# Replacements in a minibinder against a Peptococcus HDIG domain protein

The target was an HDIG domain-containing protein from Peptococcus, or possibly one domain of it. The site lay on a group of helices and an adjoining loop, with both nonpolar and charged side chains.

Target sequence: MSYIARLMALESYRQALTALERREADRIYCKHDLDHFLDVARITLLLCQAHDIEADRDSVYLAALMHDLGRLDRDEADHNVAGSVLAAQWLDAIGFPKDRQEVVLTLIEEHGWPGKKAPANLSEAFSLADSYSRACYYCPAADSCFWPPDRKNTHPIY

Starting minibinder: MRLSRAELDEALADLFGMSPEEFSSSFANFERLATGSSSDDDDDDGAEVEFSSSAVDRLDRVLEKRGVLSLRARAAQ

Here is the predicted structure of the unmutated complex.
């Protein structure tokens, strides 16, 4: 079974995904859900290909599938940190090689808006993909969204 | 590595800048989500919790970044 399949089958991961879904149920802004995570993974790989950035498919998908699960029962200022601790536990549980874990954990811990620029490395591509995945041009809450105008997408980027 | 529930809660509360009581009430599921445990051991402060070596290493790096006593240092006492 692939590492991605092992993560999707892991009971603790599935429970975390369900808990996030319940917390997000009344959210009027763009949600943190499985469809978002899959978009982030795919857009990251597209950006890497377009910019000649070396990327390991398993590492990108694992990071994307776990990156927002540090959003616990209440808002935390540092969901990236909580997410990286949960991810480290899950990577060990699925038997992901220790010499490859740091790439995944770094993507999760460091993700955030890198500003308008072409990505120079995997971490920047991953962070851009997070923003580019959002359909701001069709969002019913776009007028009240606090993203700066230059972060909001005016059309599908990928 | 094995830690008591109270040691784990103290370290995580320190990480998030809150009291152990506030952490416990706000993040009741964090340990269960991290370990996959569905056990009903939560009310035993002396019960040991097992985290993988990678999870402990990651948490200790974050604790050290924030100037908080690491899990490994707590376990060595």
């Amino acid at each position: 079974m692939s590492y991605i399949a092992r993560l999707m089958a892991l009971e603790s991961y599935r429970q975390a995904l369900t808990a996030l879904e319940r917390r997000e149920a009344d959210r009027i802004y763009c949600k943190h859900d499985l469809d978002h995570f899959l978009d982030v993974a795919r857009i990251t790989l597209l950006l890497c290909q377009a910019h000649d950035i070396e990327a390991d498919r398993d590492s990108v998908y694992l990071a994307a599938l776990m990156h927002d699960l540090g959003r616990l029962d209440r808002d935390e200022a540092d969901h990236n940190v909580a997410g990286s601790v949960l991810a480290a536990q899950w990577l060990d549980a699925i038997g992901f090689p220790k010499d490859r874990q740091e790439v995944v954990l770094t993507l999760i811990e460091e993700h955030g808006w890198p500003g308008k620029k072409a990505p120079a490395n995997l971490s920047e591509a991953f962070s851009l993909a997070d923003s580019y995945s959002r359909a701001c041009y069709y969002c019913p809450a776009a007028d009240s969204c606090f993203w700066p105008p230059d972060r909001k997408n005016t059309h599908p980027i990928y | 590595m094995r830690l008591s529930r109270a040691e784990l809660d103290e370290a995580l509360a320190d990480l998030f800048g809150m009291s152990p009581e506030e952490f416990s009430s706000s993040f009741a599921n964090f340990e269960r989500l991290a370990t996959g445990s569905s056990s009903d051991d939560d009310d035993d402060d002396g019960a040991e919790v097992e985290f993988s070596s990678s999870a402990v290493d990651r948490l200790d790096r974050v604790l050290e970044k924030r100037g908080v006593l690491s899990l490994r240092a707590r376990a060595a006492q």

All structures and binding changes were computed, and none was measured. The 77-residue starting design could not be placed reliably on the target. Each round was compared with the baseline, the best design up to that point. Residues belong to the binder unless labelled as the target's.

## Round 1: A28S+R58Q

With A28S+R58Q in place, predicted binding was stronger than for the starting design, and this variant became the baseline. The binder now had a defined pose. In helix 2, S28 formed a backbone hydrogen bond with target D73. In helix 3, Q58 hydrogen-bonded to target S84 and lay against target V85, A88 and L105. Neutral glutamine may suit this largely nonpolar patch better than arginine, but neither replacement was tested alone.

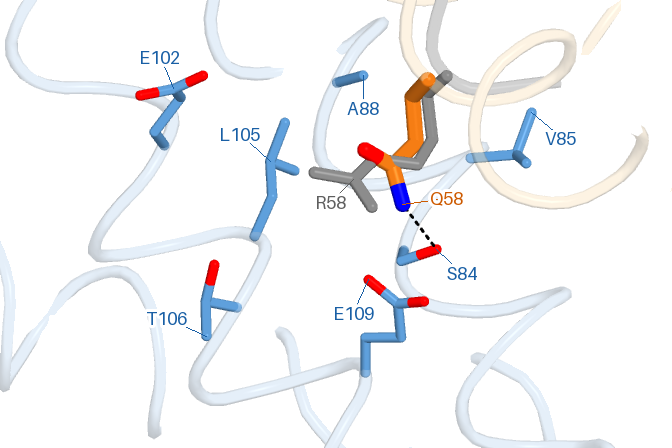
R58Q near target S84, V85, A88 and L105, with the old side chain gray, the new one orange and target residues blue. Only one of the repeated predictions is pictured each time, with dashes for its possible hydrogen bonds; the discussion ignores those that don't recur across predictions.

## Round 2: L33K

L33K left the baseline as the better predicted binder. L33, in helix 2, had rested against target A16 and L72, whereas the lysine variant had no reliable pose. A charge was probably poorly tolerated between these nonpolar side chains.

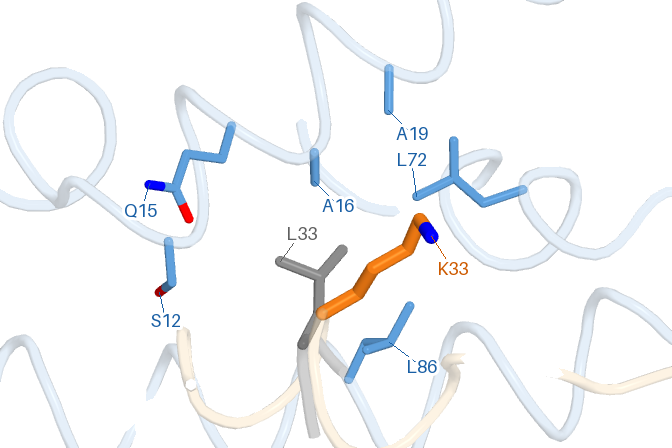
L33K near target S12, A16, L72 and L86.

## Round 3: F27W

As for F27W, the binder was predicted to bind about as well as before, and the baseline stayed. In helix 2, F27 had contacted target E76, while the larger tryptophan only grazed target D73. Q58 gained a hydrogen bond to target E109, possibly offsetting those that S28 and N29 lost with target D73.

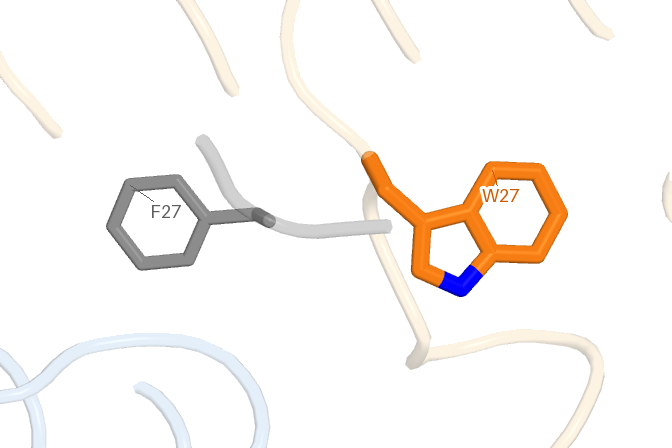
F27W, with the old binder laid onto the new pose and no target residue close enough to draw.

## Round 4: A34L

The A34L variant was judged better in predicted binding and was carried forward. Leucine retained alanine's backbone hydrogen bond to target Q89 and also reached target V85 from helix 2, plausibly burying more nonpolar surface. Nearby, L33 gained a backbone hydrogen bond to target Q89 but lost contact with target L72.

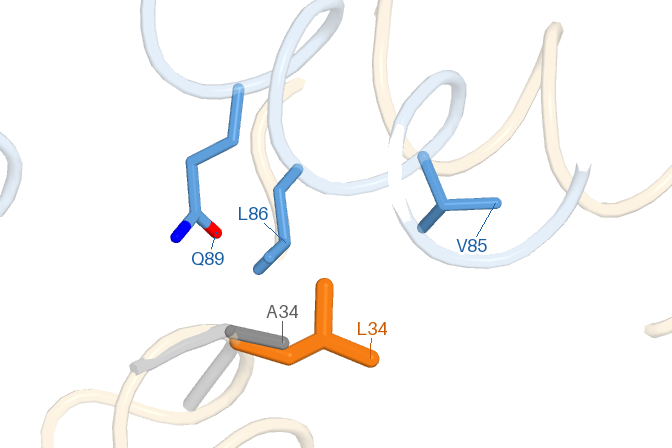
A34L beside target V85, L86 and Q89.

## Round 5: L59V

L59V, in helix 3, had a neutral influence on predicted binding and was not kept. Valine met target V85 as leucine had, so the smaller branched side chain apparently sufficed, although R66 lost its salt bridge with target D78.

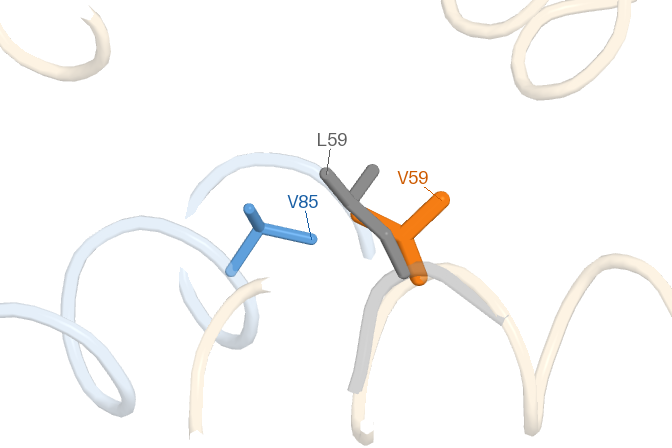
L59V beside target V85.

## Round 6: K65R

With K65R installed, the design was an equivalent binder in the model, and lysine was retained. Either positive side chain formed a salt bridge from helix 3 to target E109.

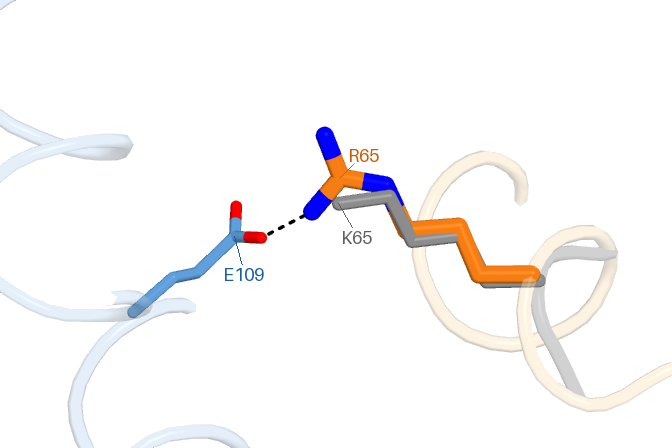
K65R beside target E109.

## Round 7: F30M

With F30M in place, modelled binding was stronger, giving a new baseline. Like phenylalanine, methionine in helix 2 contacted target A82, V85 and L86 and made a backbone hydrogen bond to target D73. Its flexibility may have let its neighbours settle closer, since L33 and L34 now reached target L86 and F27 reached target D73.

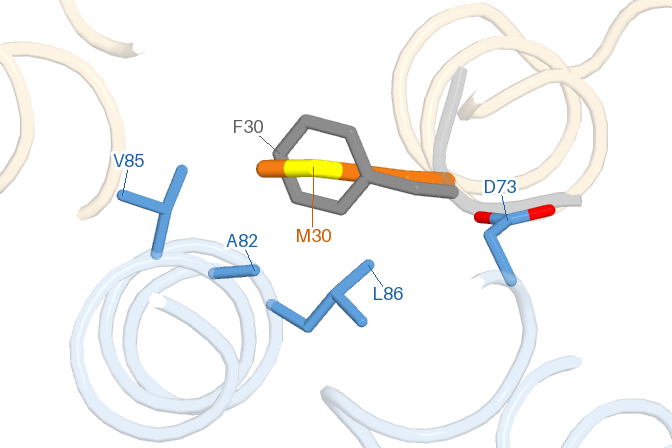
F30M among target D73, A82, V85 and L86.

## Round 8: F51Q+A55M

F51Q+A55M left the baseline as by far the better predicted binder. F51, in strand 2, had only brushed target Q89, while A55 in helix 3 had sat against it. The variant could not be placed with confidence, and the two effects could not be separated.

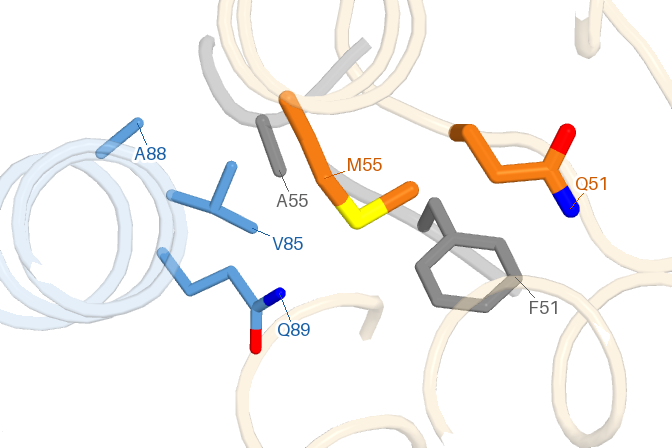
A55M and F51Q near target V85, A88 and Q89.

## Round 9: D44T+F51Q+V62L

As for D44T+F51Q+V62L, predicted binding ended up far worse, and the set was discarded. Loop position 44 made no lasting target contact in either form. Q51 hydrogen-bonded to target Q89, and position 62 in helix 3 moved from target V81 to E109. L33 lost its bond to target Q89, and L34 its contact with target L86. F51Q had now appeared in two large declines, suggesting that F51 might support the binder's fold, though it was never replaced alone.

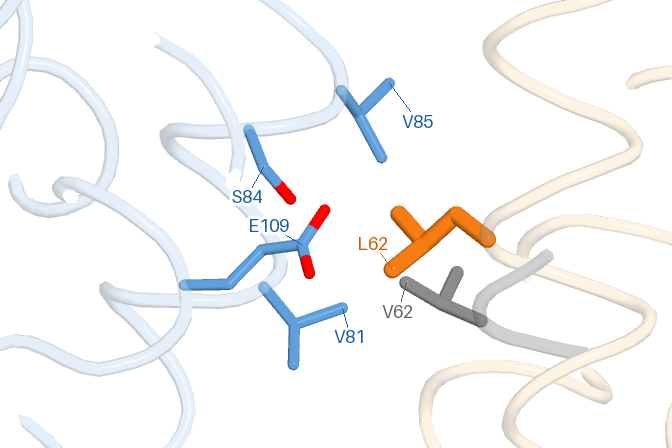
V62L near target V81, S84, V85 and E109.

## Round 10: S4T+D40A

The S4T+D40A variant was judged equivalent in predicted binding and was not adopted. Both positions lay in loops, with no persistent target contact before or after.

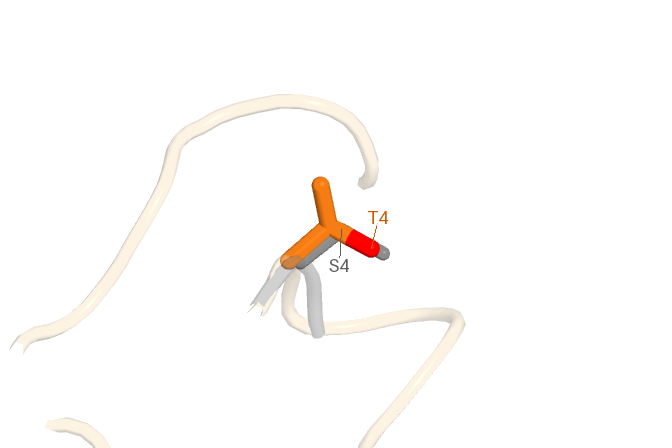
S4T, with no target residue close enough to draw.

## Round 11: L59A

L59A strongly disfavored predicted binding and was rejected. Alanine scarcely reached target V85, which both leucine and valine had contacted. The position seemed to need more nonpolar bulk than a methyl group, whether for the interface or for the binder's own core.

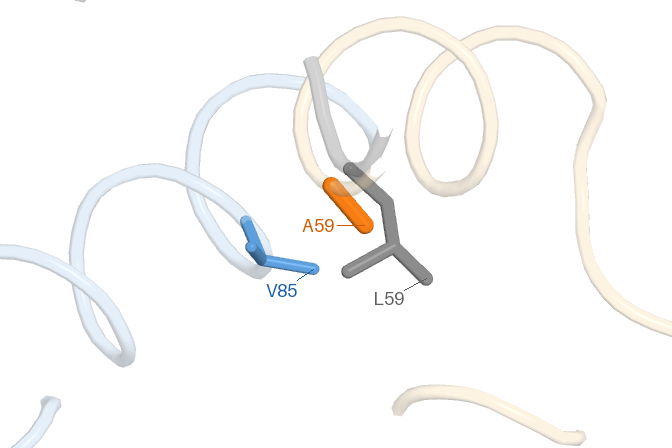
L59A beside target V85.

## Round 12: L59R+K65W+R66N

With L59R+K65W+R66N installed, the design was a far inferior binder in the model, and the baseline stood. No dependable pose remained. These helix 3 replacements put a charge where L59 had met target V85, removed the R66 salt bridge to target D78, and substituted a bulky ring for K65, then only in marginal contact with target E109. Any of them could have contributed.

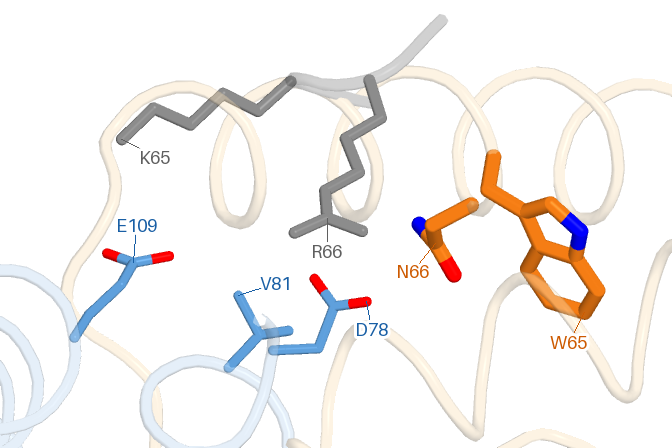
K65W and R66N, laid onto the earlier design's pose, near target D78, V81 and E109.

## Round 13: A55Q+D57Q+V62R

With A55Q+D57Q+V62R in place, predicted binding was far weaker, and the variant was dropped. Along helix 3, position 55 shifted from target Q89 to D92, and the D57 salt bridge with target K98 became a hydrogen bond. R62 gave up valine's contact with target V81 and formed salt bridges with target E102 and E109. These apparently did not make up for the losses, which included the S53 hydrogen bond to target K98.

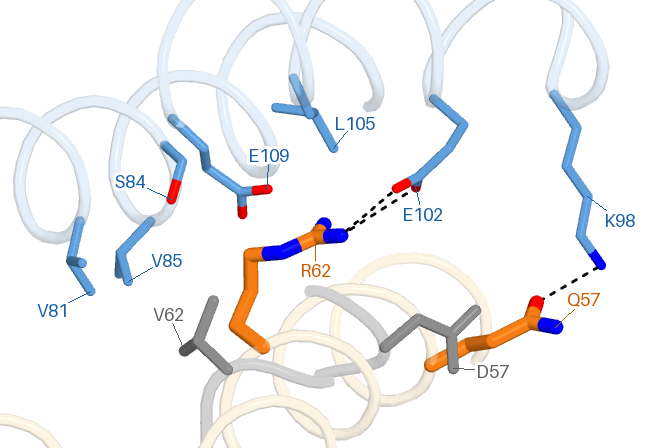
V62R and D57Q near target V81, K98, E102, L105 and E109.

## Round 14: F27M+A55M+V62L

F27M+A55M+V62L was predicted to outperform the baseline and replaced it. M27 kept phenylalanine's contacts with target D73 and R74. M55 added target V85 to alanine's contact with target Q89, and L62 added target E109 to valine's contact with target V81. This broader packing may have outweighed the loss of the R66 salt bridge to target D78, but no single replacement could be credited. A55M and V62L had each fared badly in sets containing F51Q, which added to the suspicion of that replacement.

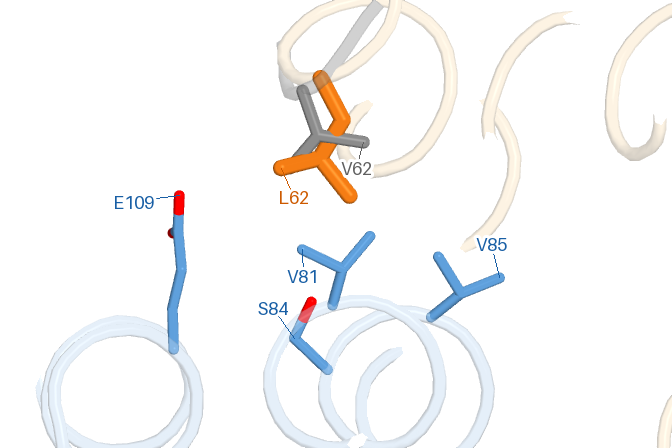
V62L near target V81, S84, V85 and E109.

## Round 15: A11G

As for A11G, the binder was predicted to bind far worse, so alanine stayed. A11 had no stable target contact, yet the variant had no trustworthy pose. The contacts did not explain this, but glycine favors helices much less than alanine and may have destabilized helix 1.

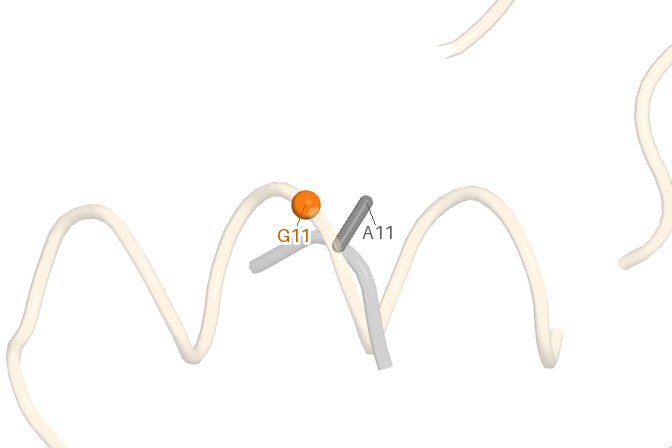
A11G, laid onto the earlier design's pose, with no target residue close enough to draw.

## Round 16: S52Q+Q58S+L62M

The S52Q+Q58S+L62M variant was judged far worse in predicted binding and was set aside. Its placement became uncertain. In the baseline, loop residue S52 had hydrogen-bonded to target D92, Q58 had spanned target S84, V85, A88 and L105, and L62 had met target V81 and E109. Serine was probably too short to fill the role of Q58, although that replacement was not isolated.

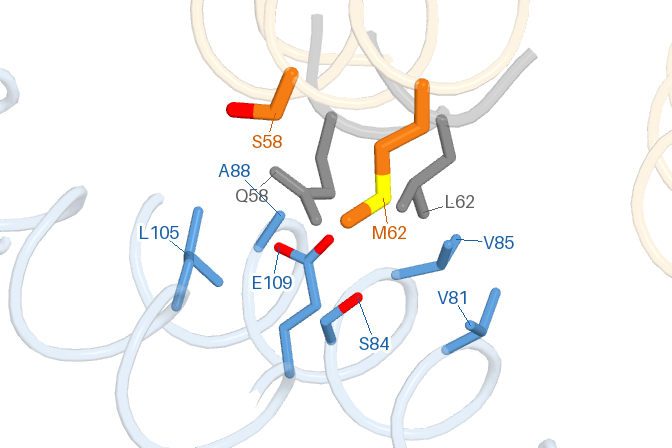
Q58S and L62M, laid onto the earlier design's pose, near target V81, S84, V85, A88, L105 and E109.

## Round 17: M18Q

M18Q disfavored predicted binding, and methionine was retained. Both side chains at this loop position only skimmed target R74, so the effect was probably indirect. Despite some gains elsewhere, helix 2 lost its links from S28 to target D73, L33 to target A16, and L34 to target L86.

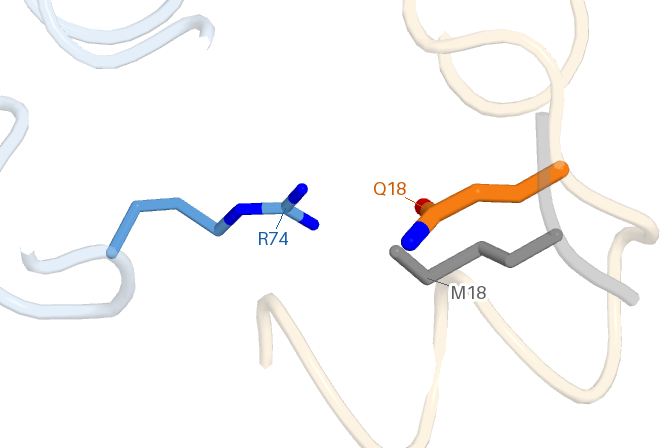
M18Q near target R74.

## The final design

The best design came from round 14 and carried F27M+A28S+F30M+A34L+A55M+R58Q+V62L. It had a confidently modelled interface and was predicted to bind far better than the start.

Final sequence: MRLSRAELDEALADLFGMSPEEFSSSMSNMERLLTGSSSDDDDDDGAEVEFSSSMVDQLDRLLEKRGVLSLRARAAQ

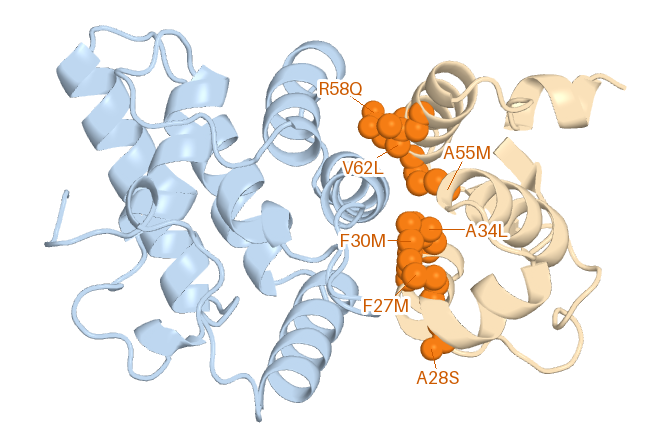
The final complex, with the target pale blue, the binder pale orange and side chains that differ from the start as orange spheres.

## What the target wants from a binder

The predictions favored nonpolar coverage of target V81, A82, V85 and L86, supplied by L15, F16, M30, L33, L34, M55 and L62. The clearest single gains came from leucine at 34 and flexible methionine at 30. Neutral Q58 combined packing with a hydrogen bond to target S84.

Polar contacts surrounded this patch. S28, N29 and M30 hydrogen-bonded to target D73, largely through backbone groups, and the small serines at 52 to 54 bonded to target D92. The modelled charge pairs were acidic D57 with target K98, and basic R61 and K65 with target E109. Lysine and arginine served equally at 65.

The predictions argued against lysine at 33 and against alanine at 59, where leucine or valine was adequate. They also disfavored glycine at 11, glutamine at 18 and, less certainly, glutamine at 51, so even positions with little target contact called for care.